The target is the small subunit of bacterial acetolactate synthase: MYDTIIELRVRNHPGVMSHITGLFSRRAFNLEGIICGPVGDGTQSRMILLVNKNHRLDQMIKQLEKLYDVLAVSIREDTDRVHYPWVYGQG

The starting antibody Fv has these heavy-chain and light-chain sequences: VH: QVQLVQSGAEVKKPGASVKVSCKAFGYTFTDHRIHWVRQAPGQGLEWVGWIFPEAGNTNYAQKFQGRVTMTRDTSISTAYMELSRLRSDDTAVYYCARDNLDIKALDIWGQGTMVTVSS VL: DIQMTQSPSSVSASVGDRVTIACRASESIGSDLNWYQQRPGKAPQLLIYAASSLHSGVPSRFSGSGSGTDFTLTINSLQPEDFATYYCQQVYMQPTTFGGGTKLEIK

In silico complex, binder last:
Amino acid sequence: MYDTIIELRVRNHPGVMSHITGLFSRRAFNLEGIICGPVGDGTQSRMILLVNKNHRLDQMIKQLEKLYDVLAVSIREDTDRVHYPWVYGQG
Amino acid sequence: QVQLVQSGAEVKKPGASVKVSCKAFGYTFTDHRIHWVRQAPGQGLEWVGWIFPEAGNTNYAQKFQGRVTMTRDTSISTAYMELSRLRSDDTAVYYCARDNLDIKALDIWGQGTMVTVSS
Amino acid sequence: DIQMTQSPSSVSASVGDRVTIACRASESIGSDLNWYQQRPGKAPQLLIYAASSLHSGVPSRFSGSGSGTDFTLTINSLQPEDFATYYCQQVYMQPTTFGGGTKLEIK
């Protein structure tokens, strides 16, 4: 279950996903889902991080913005209009 | 063929503002970040900030926060840096440079714009 | 913020010499270090990215090495055009930061 989407534009480069997920792990901030894929000519990727909002979110955004490989960060809270059925689905 | 061309030298009085332009040629302007780096006479390189032209978002060095505004016009492939409340220690050459996202480096630099702040 | 310390601040050398310039980061930056050359009166130019990758068109007498916190730029067999100022830059965390520069002068 998630109520907030963090959208990232990142460099499409080895180690970026590991660095981003490591930030969440080190701060005990649970990722409910992660979707990543190349965009445009493939030099960049879009990452979609599915989370539940809590008091640490603003600091987490600031930590993501400190990564040189993170090109843009945006937040969506309209998750009832955007959902990823396989996040809730049967394995 | 890939190049960044900046606006000409500026002389300003303390308290004024300056706006420097940086026009990109020979590559897709929205694919890479533009950094601004300045160099006072006889000094090293000082990072001012960057803009990502695709989204228009920016990141500024803390020293310039509140005095610098970086913008772009994607229709003419041009980035801008405006510095306000100028003082004499803002006298420097201001460079724009492309952050090539493939190699993570400033691989193309503009020719520099001398900004002189004097009474 | 990650601070970059270059040494020496200046060095005098002759054409044909081998010169080594050091750059130290205040915390580990992996291999996210670039080197730039700036000739007098000119804009900086990229020499090396990712600590050791030579940028297109840069002569093979330039090489970079190191990882973590300690990095070096080496110039073998100096040429007259190599007398310039050299800067390192970390691109691991924001804000990106430059070293203070090393001026290479002709003896």

The site centers on a target loop containing L67, Y68 and D69, flanked by helical K66 and a strand surface carrying R9, R11, Q44 and L71. Target Y68 lies between the antibody chains, while D41 and T43 sit in another loop facing the heavy chain. Numbering is sequential along each chain. All structures and outcomes here are computed, with nothing measured in a laboratory. Each variant is made from, and compared with, the best design so far, called the template.

What happens with heavy-chain F to L at position 52, L to Q at position 101 and K to Q at position 104? The combination is computed to be strongly unfavorable and is dropped. In the template, heavy-chain F52 and L101 rest against target L71, and K104 forms a salt bridge with target D69. The variant has no reliably predicted binding mode, so lost nonpolar contact and lost charge are only possible explanations.

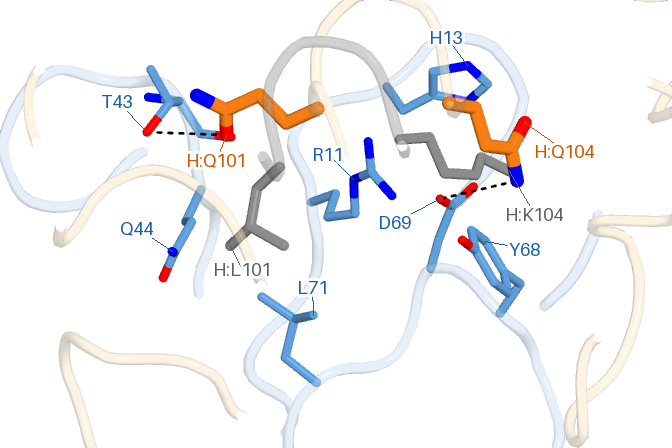
Heavy-chain L to Q at position 101 and K to Q at position 104, with old side chains gray, new ones orange, and target residues including R11, D69 and L71 blue. Only one of the repeated predictions is pictured each time, with dashes for its possible hydrogen bonds; the description keeps to bonds found in a majority of the models.

How does heavy-chain L to W at position 101 fare? It is computed to be unfavorable, and leucine stays. Tryptophan keeps the backbone hydrogen bond to target R11 but leans on T43, giving up leucine's close fit against R11, Q44 and L71. Light-chain M93 also loses contact with target L67. The ring is probably too bulky for the space leucine fills.

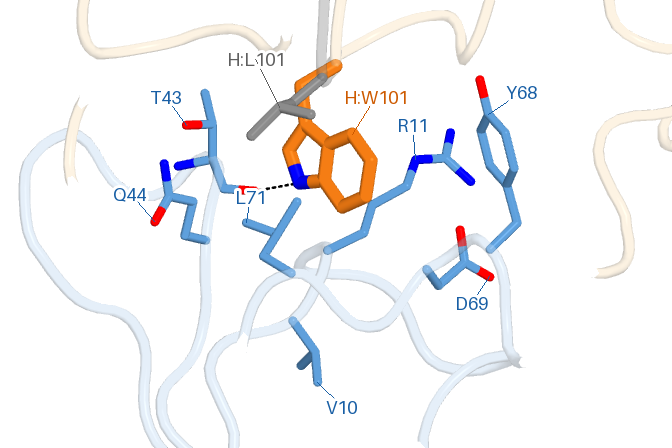
Heavy-chain L to W at position 101, with target R11, T43, Q44 and L71.

Does heavy-chain E to D at position 54 make a difference? The computed effect is about neutral, so the template is unchanged. Either acid forms a salt bridge with target R9, which suggests that this pairing tolerates a shorter side chain.

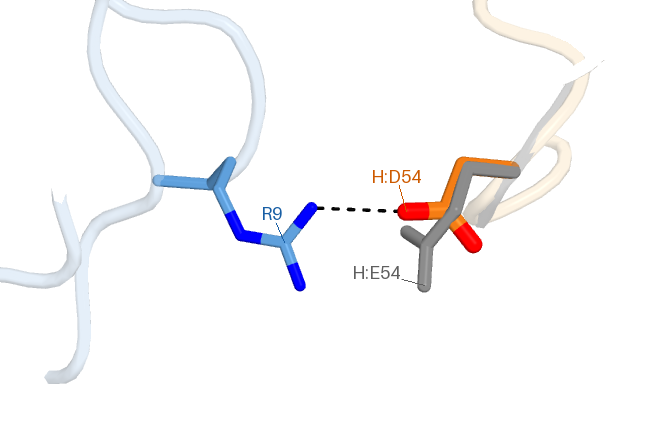
Heavy-chain E to D at position 54, beside target R9.

What follows from light-chain Q to K at position 94? This mutation is computed to be unfavorable and is not kept. Glutamine hydrogen-bonds to the backbone of target L67, whereas lysine bonds to the backbones of E65 and V70. The contacts do not clearly explain the result, though a positive charge beside target K66 may be costly.

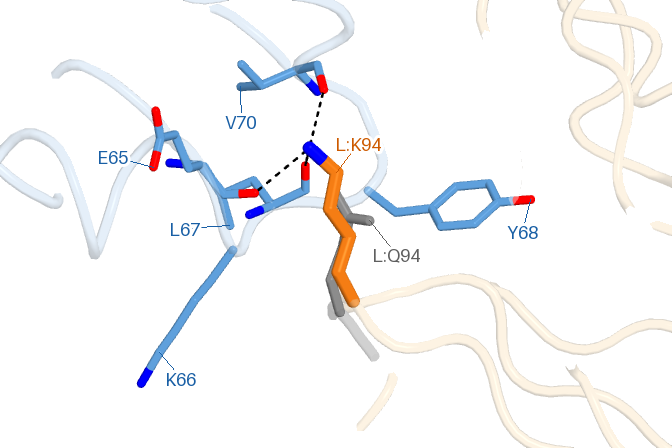
Light-chain Q to K at position 94, with target E65, K66, L67 and V70.

What if heavy-chain R to Y at position 33 joins light-chain M to D at position 93 and Q to M at position 94? Together they are computed to be unfavorable, and the template stands. Heavy-chain Y33 still touches target L71 but lacks arginine's hydrogen bond to the Y68 backbone. Light-chain D93 only grazes target K66 and L67, and light-chain M94 cannot replace glutamine's bond to the L67 backbone. Among other shifts, heavy-chain E54 loses its salt bridge to target R9. No single mutation can be blamed.

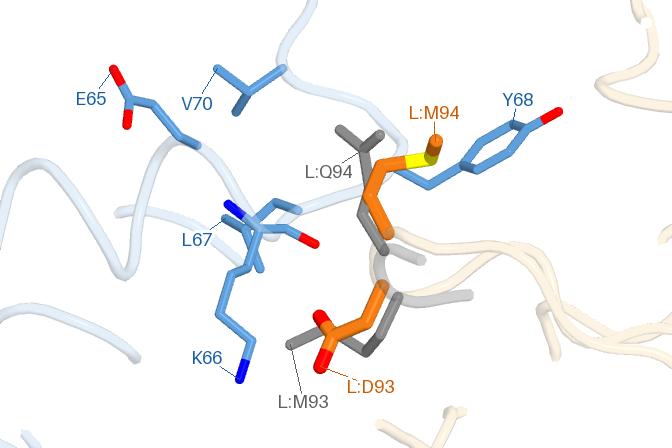
Light-chain M to D at position 93 and Q to M at position 94, with target K66, L67 and Y68.

What is the effect of heavy-chain N to H at position 57? The variant is computed to be unfavorable and is set aside. Asparagine hydrogen-bonds to the backbone of target L71, while histidine hardly reaches L71 or A72. The small amide seems better shaped to meet this strand.

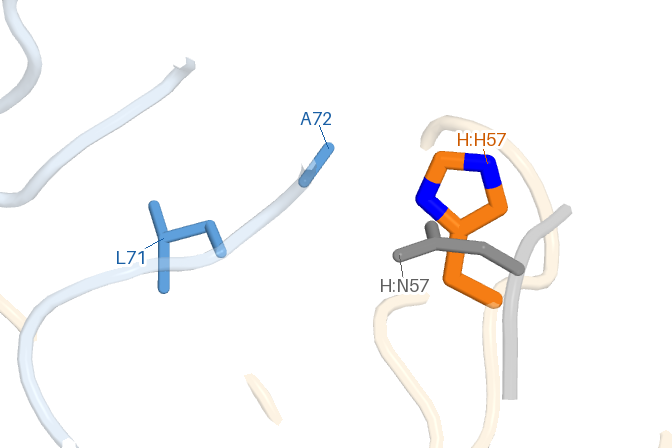
Heavy-chain N to H at position 57, beside target L71 and A72.

How does the design respond to heavy-chain K to Y at position 104? The change is computed to be strongly unfavorable, so lysine remains. It lies along target R11 and Y68 and pairs its charge with D69. Tyrosine cannot make that salt bridge, a plausible cause, although the variant's placement is too uncertain to assign new contacts.

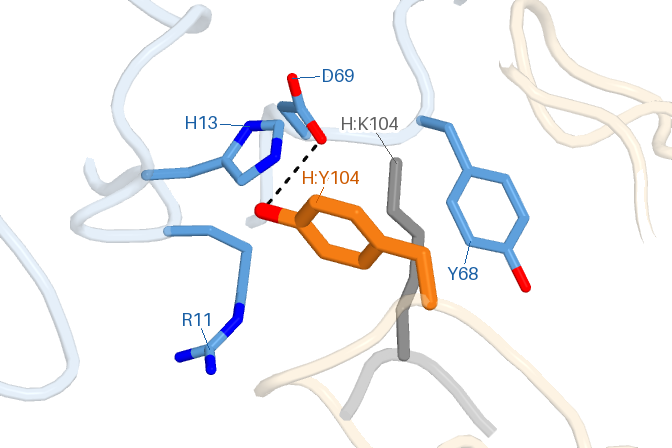
Heavy-chain K to Y at position 104, with target R11, H13, Y68 and D69.

What comes of heavy-chain N to V at position 57 and K to L at position 104, plus light-chain Q to E at position 94? This set is computed to be strongly unfavorable and is discarded. No dependable complex emerges. The mutations remove groups that bond to target D69 and to the L71 and L67 backbones, but their separate costs are unknown.

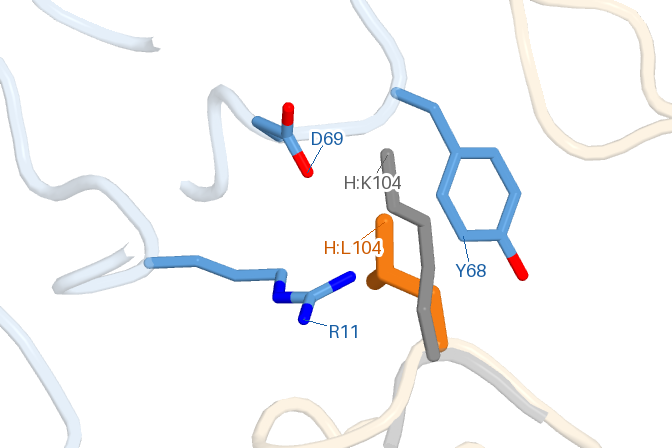
Heavy-chain K to L at position 104, overlaid on the template's pose with target R11, Y68 and D69.

What about heavy-chain F to A at position 52, D to R at position 99 and I to L at position 103? The result is computed to be strongly unfavorable, and none is retained. In the template, heavy-chain F52 covers target L71, D99 hydrogen-bonds to target Y68, and I103 only brushes target R11. The variant cannot be placed reliably, though losing a ring and reversing a charge could both contribute.

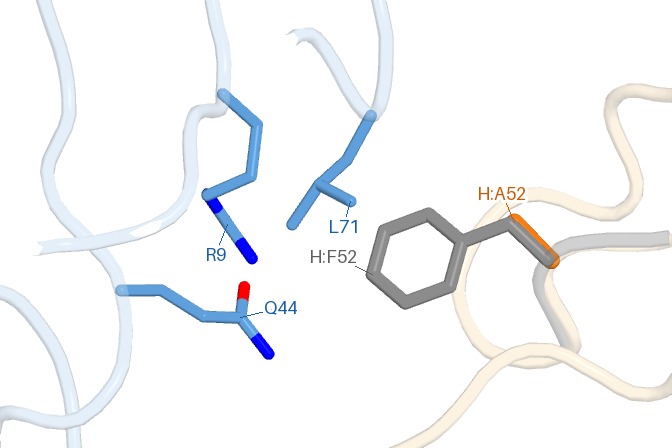
Heavy-chain F to A at position 52, overlaid on the template's pose with target R9, Q44 and L71.

Does light-chain V to A at position 91 matter? It is computed to be unfavorable, and valine stays. Alanine still contacts target Y68, but the hydrogen bond from heavy-chain H35 to that tyrosine disappears. Valine's bulk may hold Y68 where the other chain can reach it.

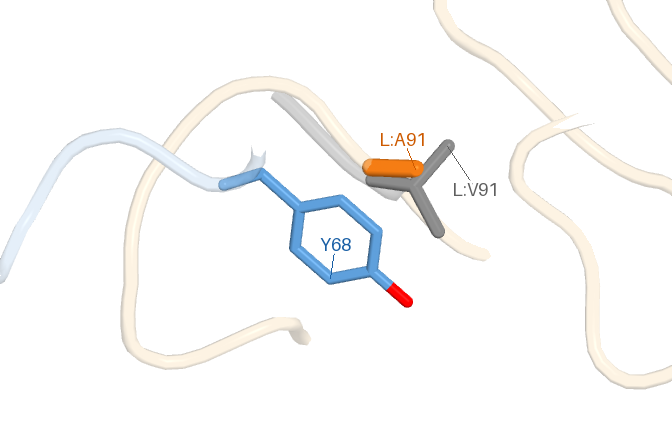
Light-chain V to A at position 91, beside target Y68.

How do heavy-chain F to Y at position 52 and D to E at position 99 combine with light-chain V to D at position 91? They are computed to be strongly unfavorable, leaving the template as it is. Heavy-chain D99 and light-chain V91 normally flank target Y68, while heavy-chain F52 meets target L71. Replacing valine with an acid beside Y68 may be disruptive, but without a trustworthy structure the cause remains open.

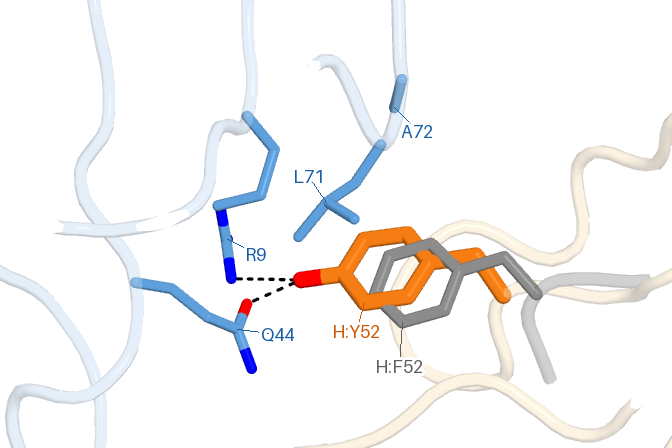
Heavy-chain F to Y at position 52, with target R9, Q44, L71 and A72.

What does heavy-chain D to R at position 102 do? It is computed to be favorable, and this variant becomes the template. Arginine keeps the contact with target T43 and adds a salt bridge to D41, while its backbone hydrogen-bonds to H13. Heavy-chain D99 also gains a salt bridge with target R11. The benefit could come from these new bonds or from removing an acid near target D41.

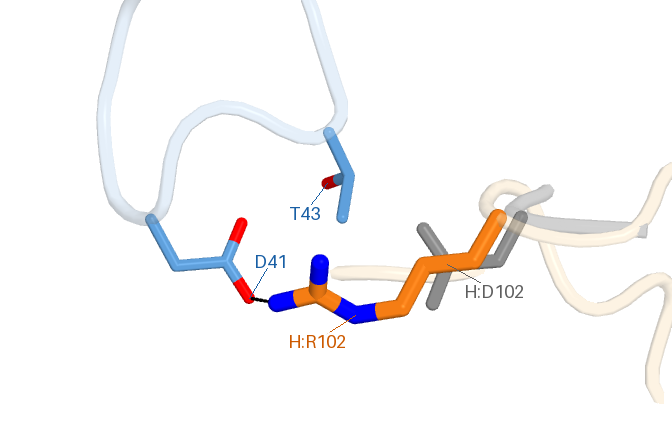
Heavy-chain D to R at position 102, with target D41 and T43.

And what of heavy-chain R to G at position 102? The mutation is computed to be about neutral, so arginine stays. Glycine gives up the contacts with target D41 and T43 but keeps the backbone bond to H13. Arginine's salt bridge therefore looks dispensable, and the earlier gain more likely reflects losing aspartate or settling the loop's backbone.

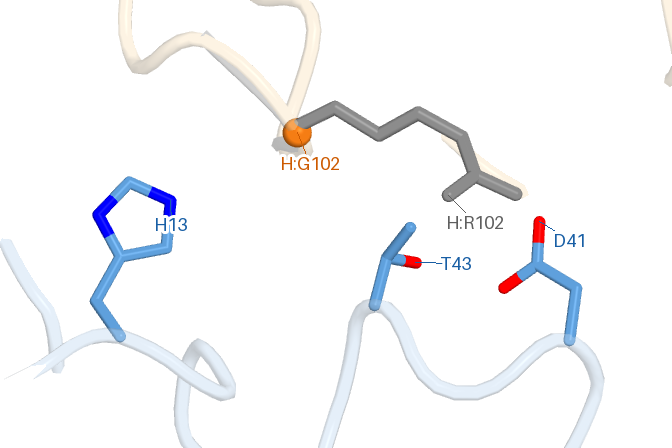
Heavy-chain R to G at position 102, with target H13, D41 and T43.

What results from heavy-chain D to Y at position 31 and H to Q at position 32, with light-chain M to L at position 93? The combination is computed to be favorable, and all three enter the template. Heavy-chain Y31 rests against target D41, where aspartate brings like charges together, and its backbone bonds to target Q44. Heavy-chain position 32 makes no lasting contact either way. Light-chain L93 keeps the contact with target L67 but not K66, and heavy-chain R102 loses its salt bridge. Relief of repulsion is plausible, but no mutation is tested alone.

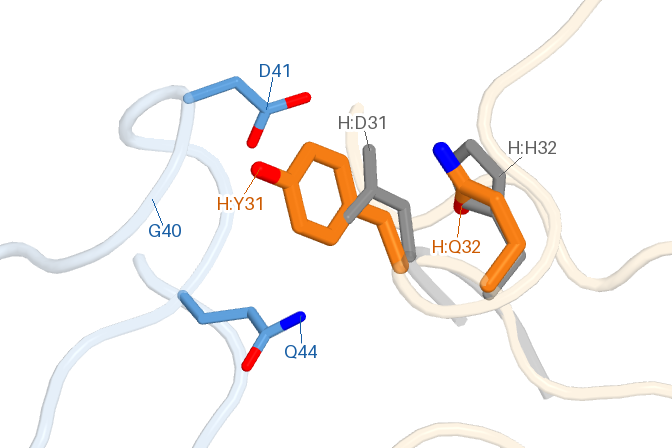
Heavy-chain D to Y at position 31 and H to Q at position 32, with target G40, D41 and Q44.

How does light-chain Q to W at position 94 turn out? It is computed to be unfavorable and is not adopted. Like glutamine, tryptophan contacts target K66, L67 and Y68 and bonds to the K66 and L67 backbones. The contacts leave the decline unexplained, though the large ring may fit awkwardly.

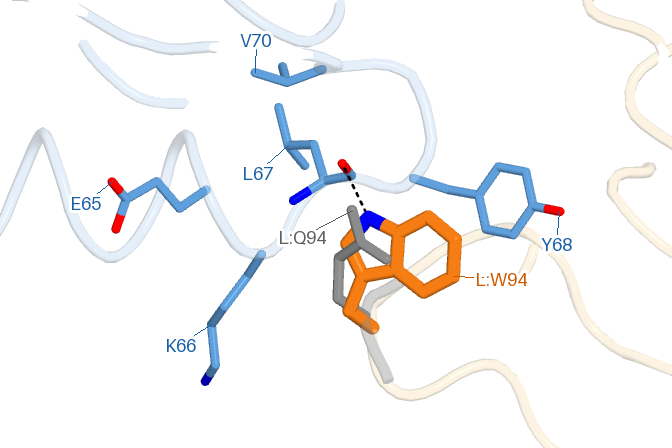
Light-chain Q to W at position 94, with target K66, L67 and Y68.

Where does light-chain Q to N at position 94 lead? This variant is computed to be favorable and takes over as the template. Asparagine lies less closely against target L67, but preserves the bonds to the K66 and L67 backbones and adds one to that of E65. A shorter, neutral amide appears well suited to the backbone groups exposed at the end of this helix.

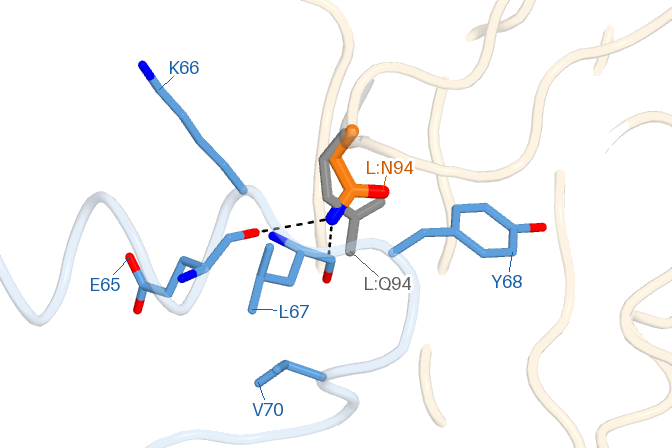
Light-chain Q to N at position 94, with target E65, K66, L67 and Y68.

What happens on changing light-chain N to Y at position 94? The effect is computed to be strongly unfavorable, and asparagine remains. Tyrosine trades the bonds to the target E65 and L67 backbones for one to the Y68 backbone. Heavy-chain H35 loses its bond to target Y68, and heavy-chain F52 and N57 lose contact with target R9 and A72, respectively. The ring may be shifting the wider interface.

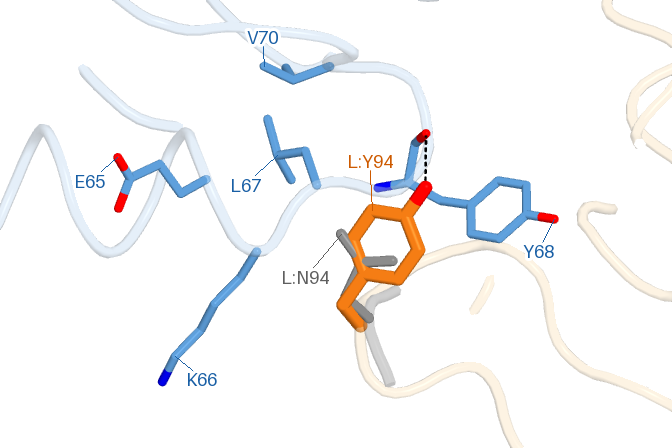
Light-chain N to Y at position 94, with target E65, K66, L67 and Y68.

How does heavy-chain A to Y at position 55 fare alongside light-chain V to G at position 91 and N to V at position 94? The set is computed to be unfavorable and is not carried forward. Unlike alanine, heavy-chain Y55 reaches target R9 and A72, hydrogen-bonding to R9. However, light-chain V94 lacks the bonds to the target E65 and L67 backbones, and light-chain G91 scarcely meets target Y68, which again loses its bond to heavy-chain H35. These losses may mask any benefit from the new tyrosine.

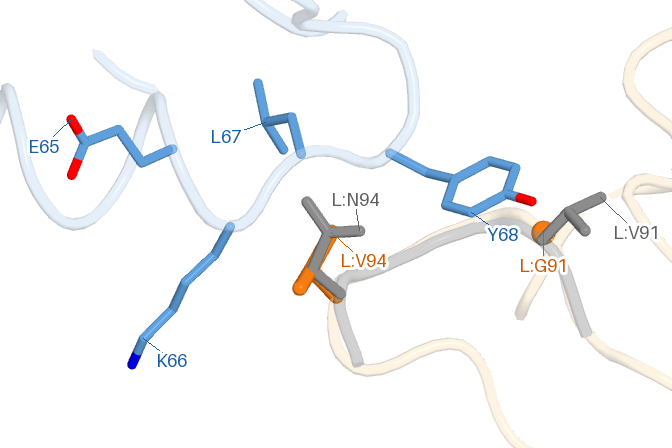
Light-chain V to G at position 91 and N to V at position 94, with target E65, K66, L67 and Y68.

The best design overall, computed to be strongly favorable relative to the start, is: VH: QVQLVQSGAEVKKPGASVKVSCKAFGYTFTYQRIHWVRQAPGQGLEWVGWIFPEAGNTNYAQKFQGRVTMTRDTSISTAYMELSRLRSDDTAVYYCARDNLRIKALDIWGQGTMVTVSS VL: DIQMTQSPSSVSASVGDRVTIACRASESIGSDLNWYQQRPGKAPQLLIYAASSLHSGVPSRFSGSGSGTDFTLTINSLQPEDFATYYCQQVYLNPTTFGGGTKLEIK

It carries heavy-chain Y31, Q32 and R102 with light-chain L93 and N94, and its interface is predicted with confidence.

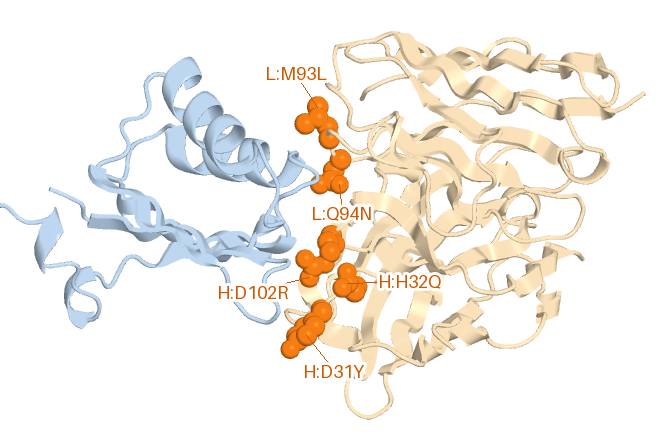
The final complex, with the target pale blue, the binder pale orange and side chains that differ from the start as orange spheres.

The predictions favor a binder that encloses target Y68 with heavy-chain H35 and K104 and light-chain V91 and T96. They also favor a compact, neutral amide at light-chain position 94 to meet the target E65 and L67 backbones. Around target L71, the preferred heavy-chain residues are leucine at 101 and hydrogen-bonding asparagine at 57, with aromatic F52 alongside, although that residue is never varied alone. Heavy-chain charges complement the target: lysine at 104 for D69, aspartate at 99 for R11, and either acid at 54 for R9.

Near target D41, the predictions lean away from an acid at heavy-chain position 102 and, less certainly, at 31. They argue against shrinking light-chain V91, placing a large ring or lysine at light-chain position 94, putting tryptophan at heavy-chain position 101, or giving up the charge of heavy-chain K104.